# Side-chain swaps in an antibody Fv modelled against a Mei2-like RNA recognition motif

The target was the Mei2-like C-terminal RNA recognition motif domain-containing protein of Perkinsus olseni, possibly a single domain of it.

Target sequence: MSPIALQTPVAAEIGPTPRGGVTTWMMRNVPSRYTQGELMQEISLAGFEGRFDFFYLPLDRVSMANAGNCFINFTTAEDASEFFDFFAGRVLGRFGSRKVVEVVPAAIQGLPI

Starting Fv, numbered sequentially along each chain: VH: EVKLHQSGAELVNPGASVKISCKAPGYSLIFHLIEWVKQRPGHGLEWIGEIDQLFGETNYNEKFKDKATFTADTSSNTAYMQLSSLTSDDSAVYYCAKSLFHYWGQGTTVTVSS VL: DIELTQSPSSMYASLGERVTITCKASQDIDDKLNWFQQKPGKSPKTLIYHAEYLNDGVPSRFSGSGSGQDYSLIISSLEFEDMGIYYCLQSYEKPWTFGGGTKLELK

Predicted structure:
């Protein structure tokens, strides 16, 4: 996986940290036919290209379909908040799926080693 | 920080139409899924439907498909709900919301005179 | 359509009391259950999403639990500001549907 470089925010933020400072989301209920590349492309085309530095859609080894959960880390809490605001309650565009995706905090926050 | 602002209260005659606006000043709603909700005393909250202008889709609750019409205006970054053929049953507070109801407008009271 | 049945429809409780409000779905909704608080004259406010996740800015005395068809909202120690009406919402399949509400009043 290649890291996506982003500029460090330079302005001091006034007020509370967006969505409690979460930078790592788990997107749940991903339709099983998505590959990691397809999902990453859809997220990038929604305006998030270059704004995340970790992306992982695990495969189920038996079916070789995705396991339904995607992990994504944003470089800033502001970008992570925008991702939540955009994707919470959406249906993804491929495969005629009616699955509503969910965005919840990942148990481990930040870029995994 | 997203704040949804709705148009003001409406007092209207039976049979007329009303158009409610939903906007987030300084924030474009055109690229977001916008939900519409009805609240009457004694009837709780009812989902009217939603508009997704980015993907060109609307979804209406079957109960409201002949009552509500959703539109949006890219030049003003505003989502709209039009209610038609108003009756006393349409007197309610109407809300817009986004991000699976994590953000709500302040509500628009529609009163249909009889 | 998925029906949500809230219980109780109304209740009285004392300051400091543990309060439990339940929401039963007509089918398994895979934890896609959300809780809202509405104070008089105000818009609803999200408390809990996806059954158990606390929304930003919501006091930690609120929690959610449950699975399948049966879900609960818990207020560990009631405060005066918690008076209002509580609604559940399922986000499993459209049309989105709300529970009938639970009015919480100070005893």
């Amino acid at each position: 996986m290649s890291p996506i470089a982003l500029q460090t925010p330079v302005a001091a933020e006034i007020g509370p940290t967006p969505r409690g400072g979460v930078t790592t989301w788990m997107m749940r209920n991903v339709p099983s036919r998505y590959t990691q590349g397809e999902l990453m492309q859809e997220i990038s085309l929604a305006g998030f290209e270059g704004r995340f530095d970790f992306f992982y859609l695990p495969l189920d080894r038996v079916s070789m379909a995705n396991a339904g959960n995607c992990f994504i880390n944003f470089t800033t809490a502001e970008d992570a908040s925008e991702f939540f605001d955009f994707f919470a309650g959406r249906v993804l565009g491929r495969f005629g799926s009616r699955k509503v995706v969910e965005v919840v905090p990942a148990a481990i926050q930040g870029l995994p080693i | 920080e997203v704040k949804l602002h709705q148009s003001g209260a409406e007092l209207v005659n039976p049979g007329a139409s009303v158009k409610i606006s939903c906007k987030a000043p300084g924030y474009s709603l055109i690229f977001h899924l916008i939900e519409w909700v009805k609240q009457r005393p004694g009837h709780g909250l009812e989902w009217i439907g939603e508009i997704d202008q980015l993907f060109g889709e609307t979804n209406y609750n079957e109960k409201f498909k002949d009552k509500a019409t959703f539109t949006a205006d890219t030049s003003s970054n505003t989502a709209y709900m039009q209610l038609s053929s108003l009756t006393s049953d349409d007197s309610a507070v109407y809300y817009c919301a986004k991000s699976l109801f994590h953000y709500w407008g302040q509500g628009t009271t529609v009163t249909v005179s009889s | 359509d998925i029906e949500l049945t809230q219980s109780p429809s109304s209740m009285y409780a004392s300051l400091g009391e543990r309060v439990t409000i339940t929401c039963k779905a007509s089918q398994d909704i895979d934890d896609k259950l959300n809780w809202f608080q509405q104070k008089p004259g105000k818009s609803p406010k999200t408390l809990i999403y996806h059954a158990e996740y606390l929304n930003d800015g919501v006091p930690s005395r609120f929690s959610g639990s449950g699975s399948g068809q049966d879900y609960s909202l818990i207020i560990s120690s009631l405060e005066f500001e918690d008076m209002g009406i509580y609604y559940c919402l399922q986000s499993y399949e459209k049309p989105w549907t709300f529970g009938g509400g639970t009015k919480l009043e100070l005893k």

All structures and binding effects were predicted from computer models, and none was measured.

## Heavy-chain Leu33 to Phe

Swapping Leu33 for Phe in CDR-H1 made a much poorer predicted binder. The leucine had only grazed target Gly89 and Arg90, and the mutant could not be placed reliably, perhaps because the ring did not fit these surroundings. The starting Fv remained the working design.

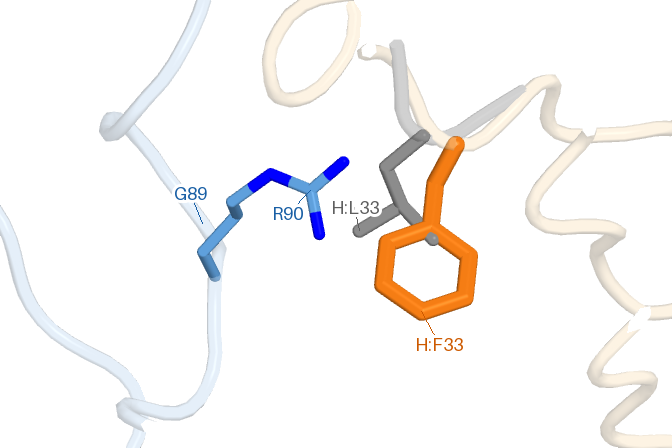
Heavy-chain Leu33 to Phe near target Gly89 and Arg90, with the old side chain gray, the new one orange and target residues blue. Each close-up shows one of several predicted models, with close polar atoms joined by dashes; the text follows the consensus of the predictions, so the two can differ.

## Heavy-chain Leu33 to Phe and Asp52 to Leu

Predicted affinity increased greatly when Leu33 to Phe was combined with Asp52 to Leu in CDR-H2. The pose shifted: Phe33 lay against target Val91 and Val100, and Leu52 met Val91 in place of the aspartate's salt bridge to Arg90. Heavy-chain Phe31 gained a backbone hydrogen bond with target Val91, although some contacts with target Asp85 and Glu102 were lost.

Since Phe33 alone had been disfavored, Leu52 probably allowed the ring to settle into a hydrophobic cluster; Leu52 was not tested alone. Both swaps entered the working design.

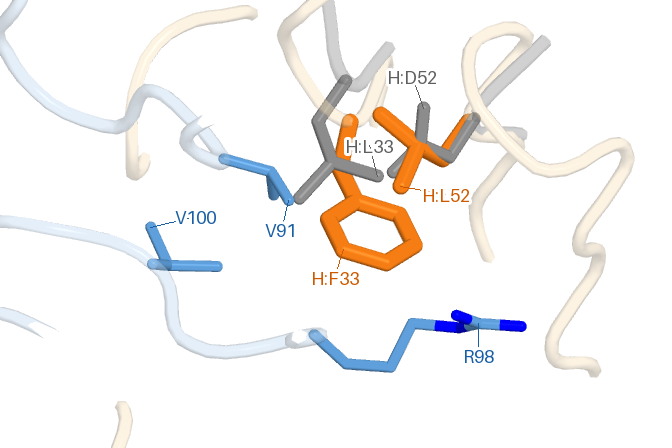
Heavy-chain Leu33 to Phe and Asp52 to Leu near target Val91, Arg98 and Val100, with the old binder laid onto the new pose.

## Heavy-chain Leu52 to Phe and light-chain Tyr53 to Asp

The calculation strongly disfavored Leu52 to Phe together with Tyr53 to Asp in CDR-L2. Leu52 had rested on target Val91, and Tyr53 on target Val104 and Pro105; the mutant had no dependable pose. Crowding at the first site or charge against the nonpolar second could have been responsible. Neither swap was kept.

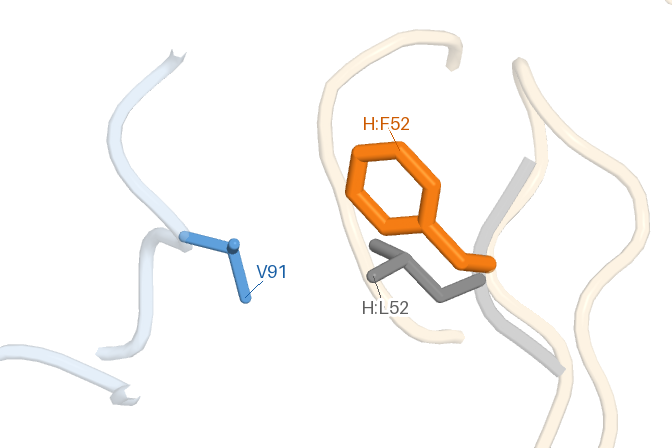
Heavy-chain Leu52 to Phe near target Val91, with the mutant laid onto the earlier pose.

## Heavy-chain Ser99 to Leu and light-chain Tyr49 to Lys

With Leu for Ser99 in CDR-H3 and Lys for framework Tyr49, the Fv was predicted to bind far more weakly. Ser99 had hydrogen-bonded to the backbone of target Ala88, while Tyr49 had covered target Phe84 and Val104 and bonded to the Val103 backbone. The swaps removed both hydroxyls and a ring, and no convincing complex emerged. Their effects could not be separated, and both were dropped.

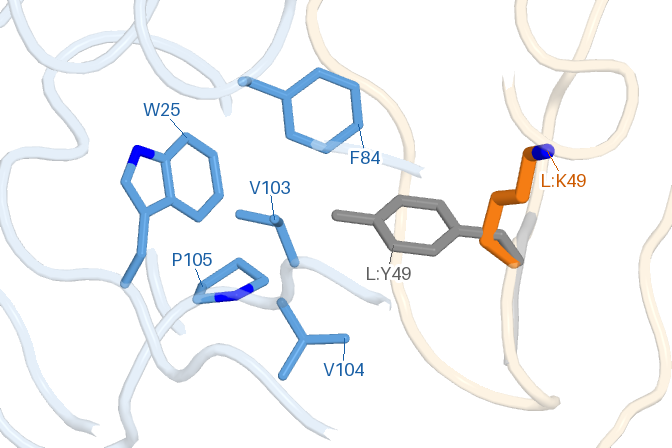
Light-chain Tyr49 to Lys near target Phe84, Val103 and Val104, with the mutant laid onto the earlier pose.

## Heavy-chain Phe55 to Ile

Phe55 to Ile, in CDR-H2, was expected to reduce affinity. The ring had spanned target Gly96, Ser97 and Arg98, whereas isoleucine reached only Arg98. A shorter, branched side chain apparently covered this loop less well, and Phe55 stayed.

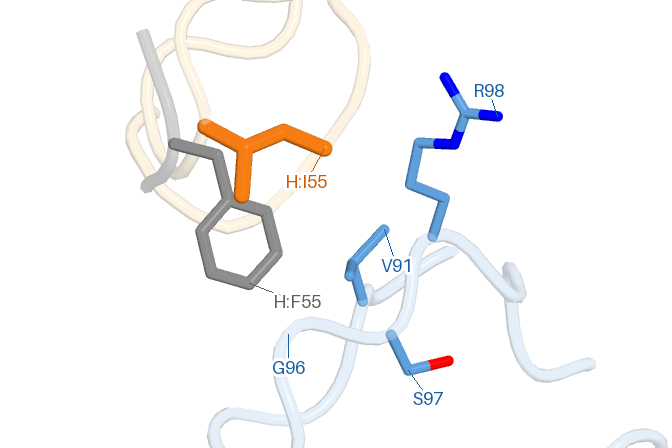
Heavy-chain Phe55 to Ile beside target Gly96, Ser97 and Arg98.

## Heavy-chain Leu54 to Tyr

The Leu54 to Tyr mutant, also in CDR-H2, was a poorer predicted binder. Leucine had leaned on target Val91, but tyrosine made no consistent target contact. The compact aliphatic side chain seemed the better match for the valine and was retained.

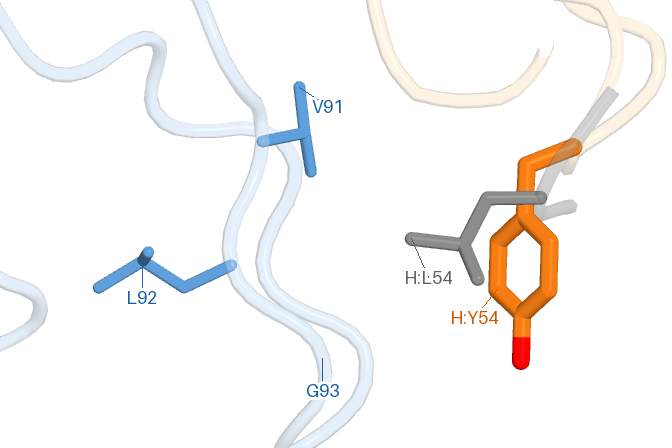
Heavy-chain Leu54 to Tyr near target Val91, Leu92 and Gly93.

## Heavy-chain Phe31 to Asn

Replacing Phe31 with Asn in CDR-H1 was expected to enhance affinity. Asparagine preserved the packing against target Arg90 and the backbone pairing with Val91, and added hydrogen bonds to Arg90 and the Val91 backbone. Its amide probably satisfied polar groups that a phenyl ring could not. Asn31 joined the working design.

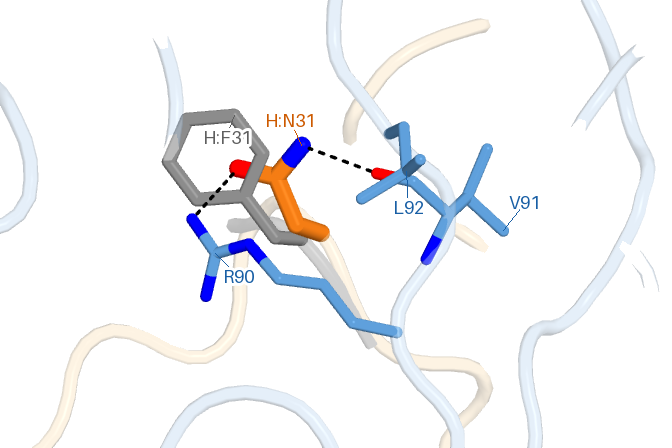
Heavy-chain Phe31 to Asn beside target Arg90, Val91 and Leu92.

## Heavy-chain His32 to Gln

Predicted affinity decreased sharply when His32 in CDR-H1 became Gln. Histidine had hydrogen-bonded to the backbone of target Phe86 and Ala88 and lain against Gly89 and Arg90; glutamine kept only the Arg90 contact. Light-chain Lys32 gained a salt bridge to target Glu102, but light-chain Tyr49 lost its backbone bond. A flexible amide seemed a poor substitute for the ring, and the swap was discarded.

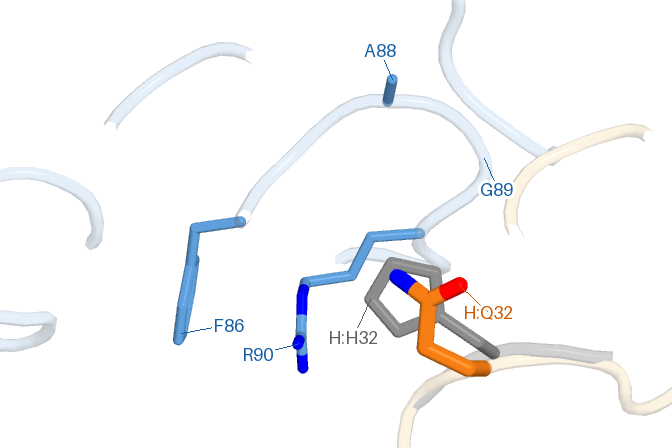
Heavy-chain His32 to Gln near target Phe86, Ala88, Gly89 and Arg90.

## Heavy-chain His32 to Tyr

The His32 to Tyr mutant was predicted to bind more tightly. Tyrosine gave up the bond to target Ala88 but kept the one to the Phe86 backbone, along with the packing on Gly89 and Arg90. It also pressed against Phe86 and hydrogen-bonded to Arg90. A larger ring that still carried a polar group appeared to fill the site better, and Tyr32 was carried forward.

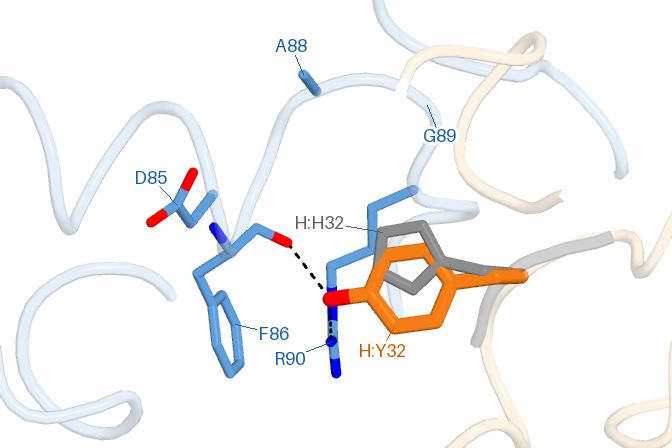
Heavy-chain His32 to Tyr near target Phe86, Ala88, Gly89 and Arg90.

## Heavy-chain Phe55 to Asn

Phe55 to Asn was heavily disfavored by the calculation. In the working design the ring lay on target Gly96 and Arg98, while asparagine scarcely reached Arg98. Heavy-chain Leu54 and Leu100 also lost contact with target Val91 and Glu102, respectively, suggesting that the ring helped seat other residues. The swap was not adopted.

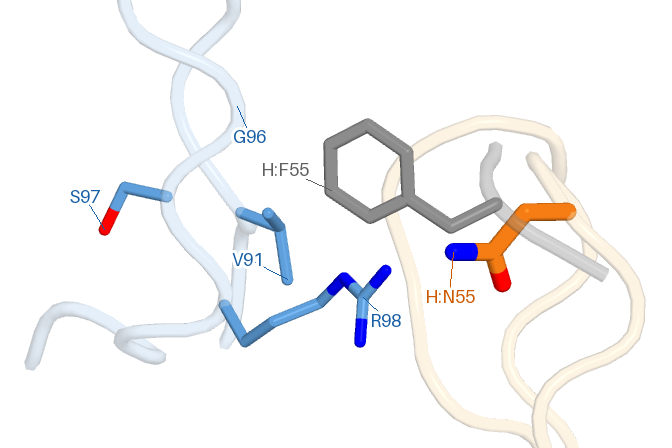
Heavy-chain Phe55 to Asn near target Gly96 and Arg98.

## Light-chain Tyr49 to Ile

Changing Tyr49 to Ile decreased predicted affinity. Isoleucine merely brushed target Phe84 and Val104 and could not form the bond to the Val103 backbone, and heavy-chain Leu100 came away from target Gly89. Hydrophobicity without tyrosine's reach and hydroxyl seemed insufficient, so Tyr49 remained.

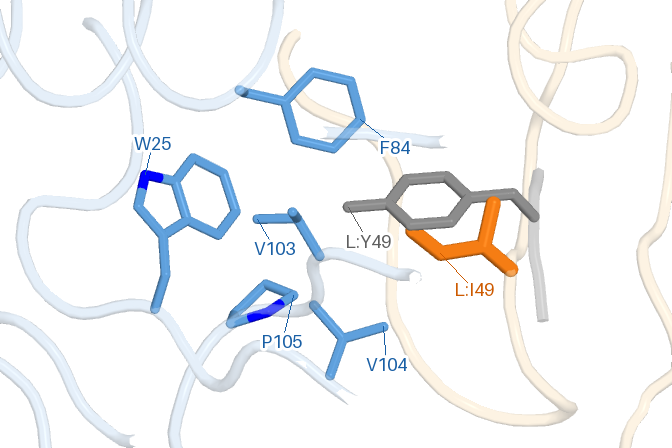
Light-chain Tyr49 to Ile near target Phe84, Val103 and Val104.

## Heavy-chain Phe55 to Tyr

Predicted affinity was essentially unchanged by Phe55 to Tyr. Both rings rested on target Gly96 and Arg98, and the hydroxyl added no new bond, consistent with the aromatic face being what mattered. The working design kept Phe55.

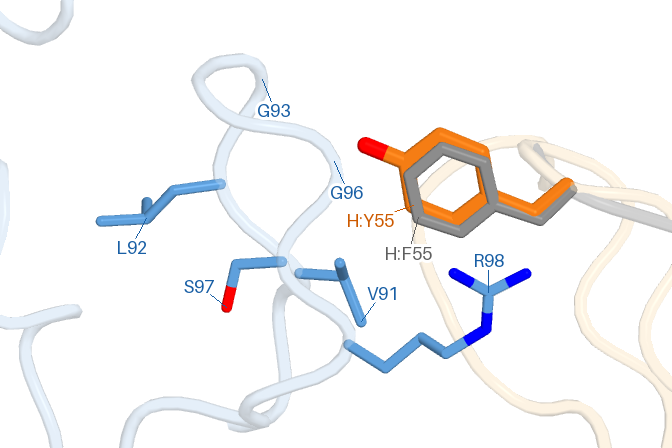
Heavy-chain Phe55 to Tyr beside target Gly96, Ser97 and Arg98.

## Heavy-chain Phe55 to Glu

The Phe55 to Glu mutant was predicted to bind much more weakly. Glutamate formed a salt bridge with target Arg98, but the ring's packing on Gly96 and Arg98 disappeared, as did the contact of heavy-chain Leu54 with target Val91. The charge pair apparently could not repay the lost packing, and the mutant was set aside.

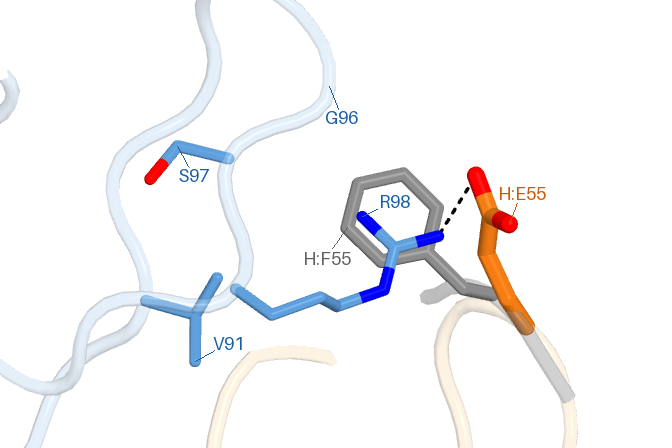
Heavy-chain Phe55 to Glu near target Gly96 and Arg98.

## Heavy-chain Leu100 to Phe

The calculation disfavored Leu100 to Phe in CDR-H3. Leucine had nestled among target Gly89, Val100 and Glu102, whereas phenylalanine held no stable contact. Heavy-chain Phe55 picked up target Ser97, but other packing was lost, including that of heavy-chain Phe33 on target Val91. The ring may have been too bulky, and Leu100 stayed.

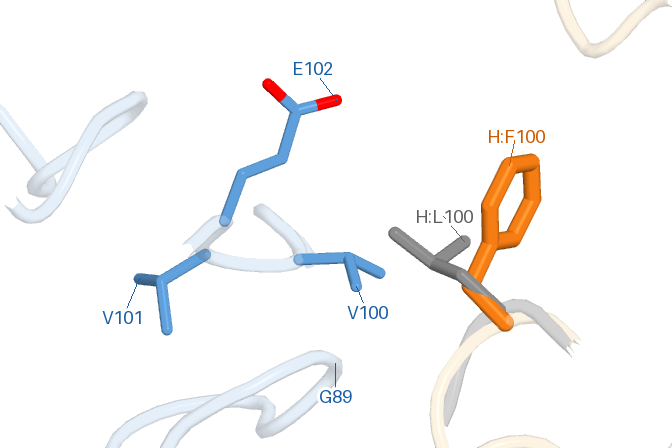
Heavy-chain Leu100 to Phe near target Gly89, Val100 and Glu102.

## Heavy-chain Phe55 to Gln and light-chain Tyr53 to Leu

Together, Phe55 to Gln and Tyr53 to Leu were expected to reduce affinity greatly. Gln55 traded ring packing for hydrogen bonds to the backbone of target Gly96 and Ser97. Leu53 kept target Val104 but lost Pro105, and light-chain Tyr49 let go of target Val103 and Val104. The loss of either ring could have contributed, and neither swap was retained.

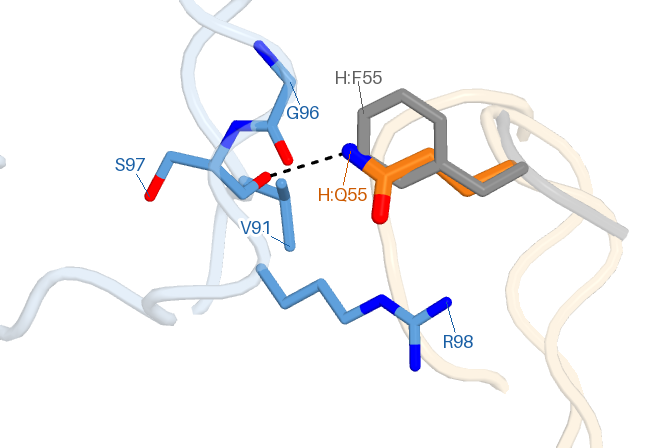
Heavy-chain Phe55 to Gln near target Gly96, Ser97 and Arg98.

## Heavy-chain Tyr32 to Gly

Tyr32 to Gly gave a far poorer predicted binder. It removed the side chain that had engaged target Phe86, Gly89 and Arg90, and the pose became uncertain. As with glutamine, the result suggested that this position needed a ring. Tyr32 was kept.

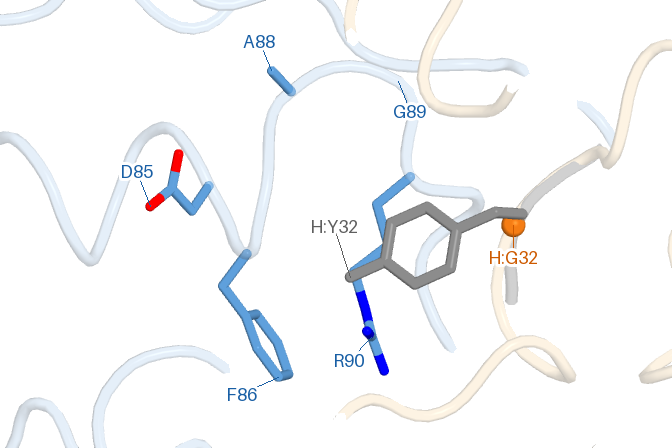
Heavy-chain Tyr32 to Gly near target Phe86, Gly89 and Arg90, with the mutant laid onto the earlier pose.

## Light-chain Tyr49 to Arg

With Arg in place of Tyr49, the Fv was predicted to bind more weakly. Arginine preserved the contact with target Phe84 and the bond to the Val103 backbone, but no longer covered Val104. It seemed to supply tyrosine's reach without its broad nonpolar face, and the swap was not kept.

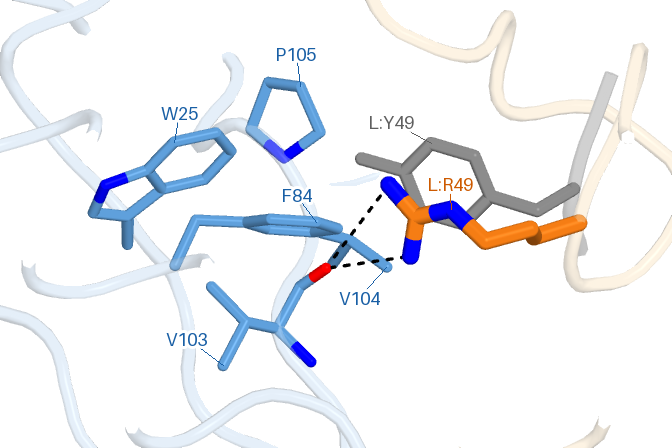
Light-chain Tyr49 to Arg near target Phe84, Val103 and Val104.

## The final design and what the predictions favored

The best design carried four heavy-chain swaps: Phe31 to Asn, His32 to Tyr, Leu33 to Phe and Asp52 to Leu. It was predicted to bind far more tightly than the starting Fv, with a confidently modelled interface.

Final Fv: VH: EVKLHQSGAELVNPGASVKISCKAPGYSLINYFIEWVKQRPGHGLEWIGEILQLFGETNYNEKFKDKATFTADTSSNTAYMQLSSLTSDDSAVYYCAKSLFHYWGQGTTVTVSS VL: DIELTQSPSSMYASLGERVTITCKASQDIDDKLNWFQQKPGKSPKTLIYHAEYLNDGVPSRFSGSGSGQDYSLIISSLEFEDMGIYYCLQSYEKPWTFGGGTKLELK

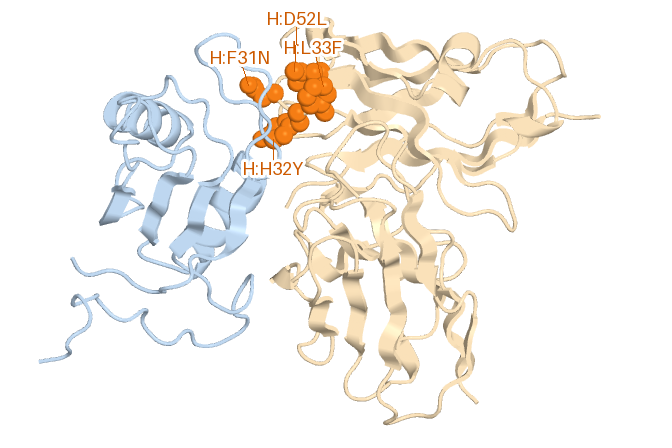
The whole final complex, with the target pale blue, the binder pale orange and the side chains that differ from the start as orange spheres.

The predictions favored a hydrophobic cluster around target Val91 and Val100, built from heavy-chain Phe33 paired with Leu52 and flanked by Leu54 and Leu100. Beside it, target Arg90 and the nearby backbone were best served by a small amide at heavy-chain position 31 and a hydrogen-bonding ring at 32. Target Gly96 and Arg98 called for Phe or Tyr at heavy-chain 55. Light-chain Tyr49 offered both a ring for target Phe84 and Val104 and a hydroxyl for the Val103 backbone, while light-chain Tyr53 covered target Val104 and Pro105.

The calculations argued against enlarging heavy-chain Leu54 or Leu100 to aromatics, and against introducing Phe33 while Asp52 remained. They also disfavored removing the rings at heavy-chain 32 and 55 or light-chain 49, even when the replacement offered a salt bridge or hydrogen bond.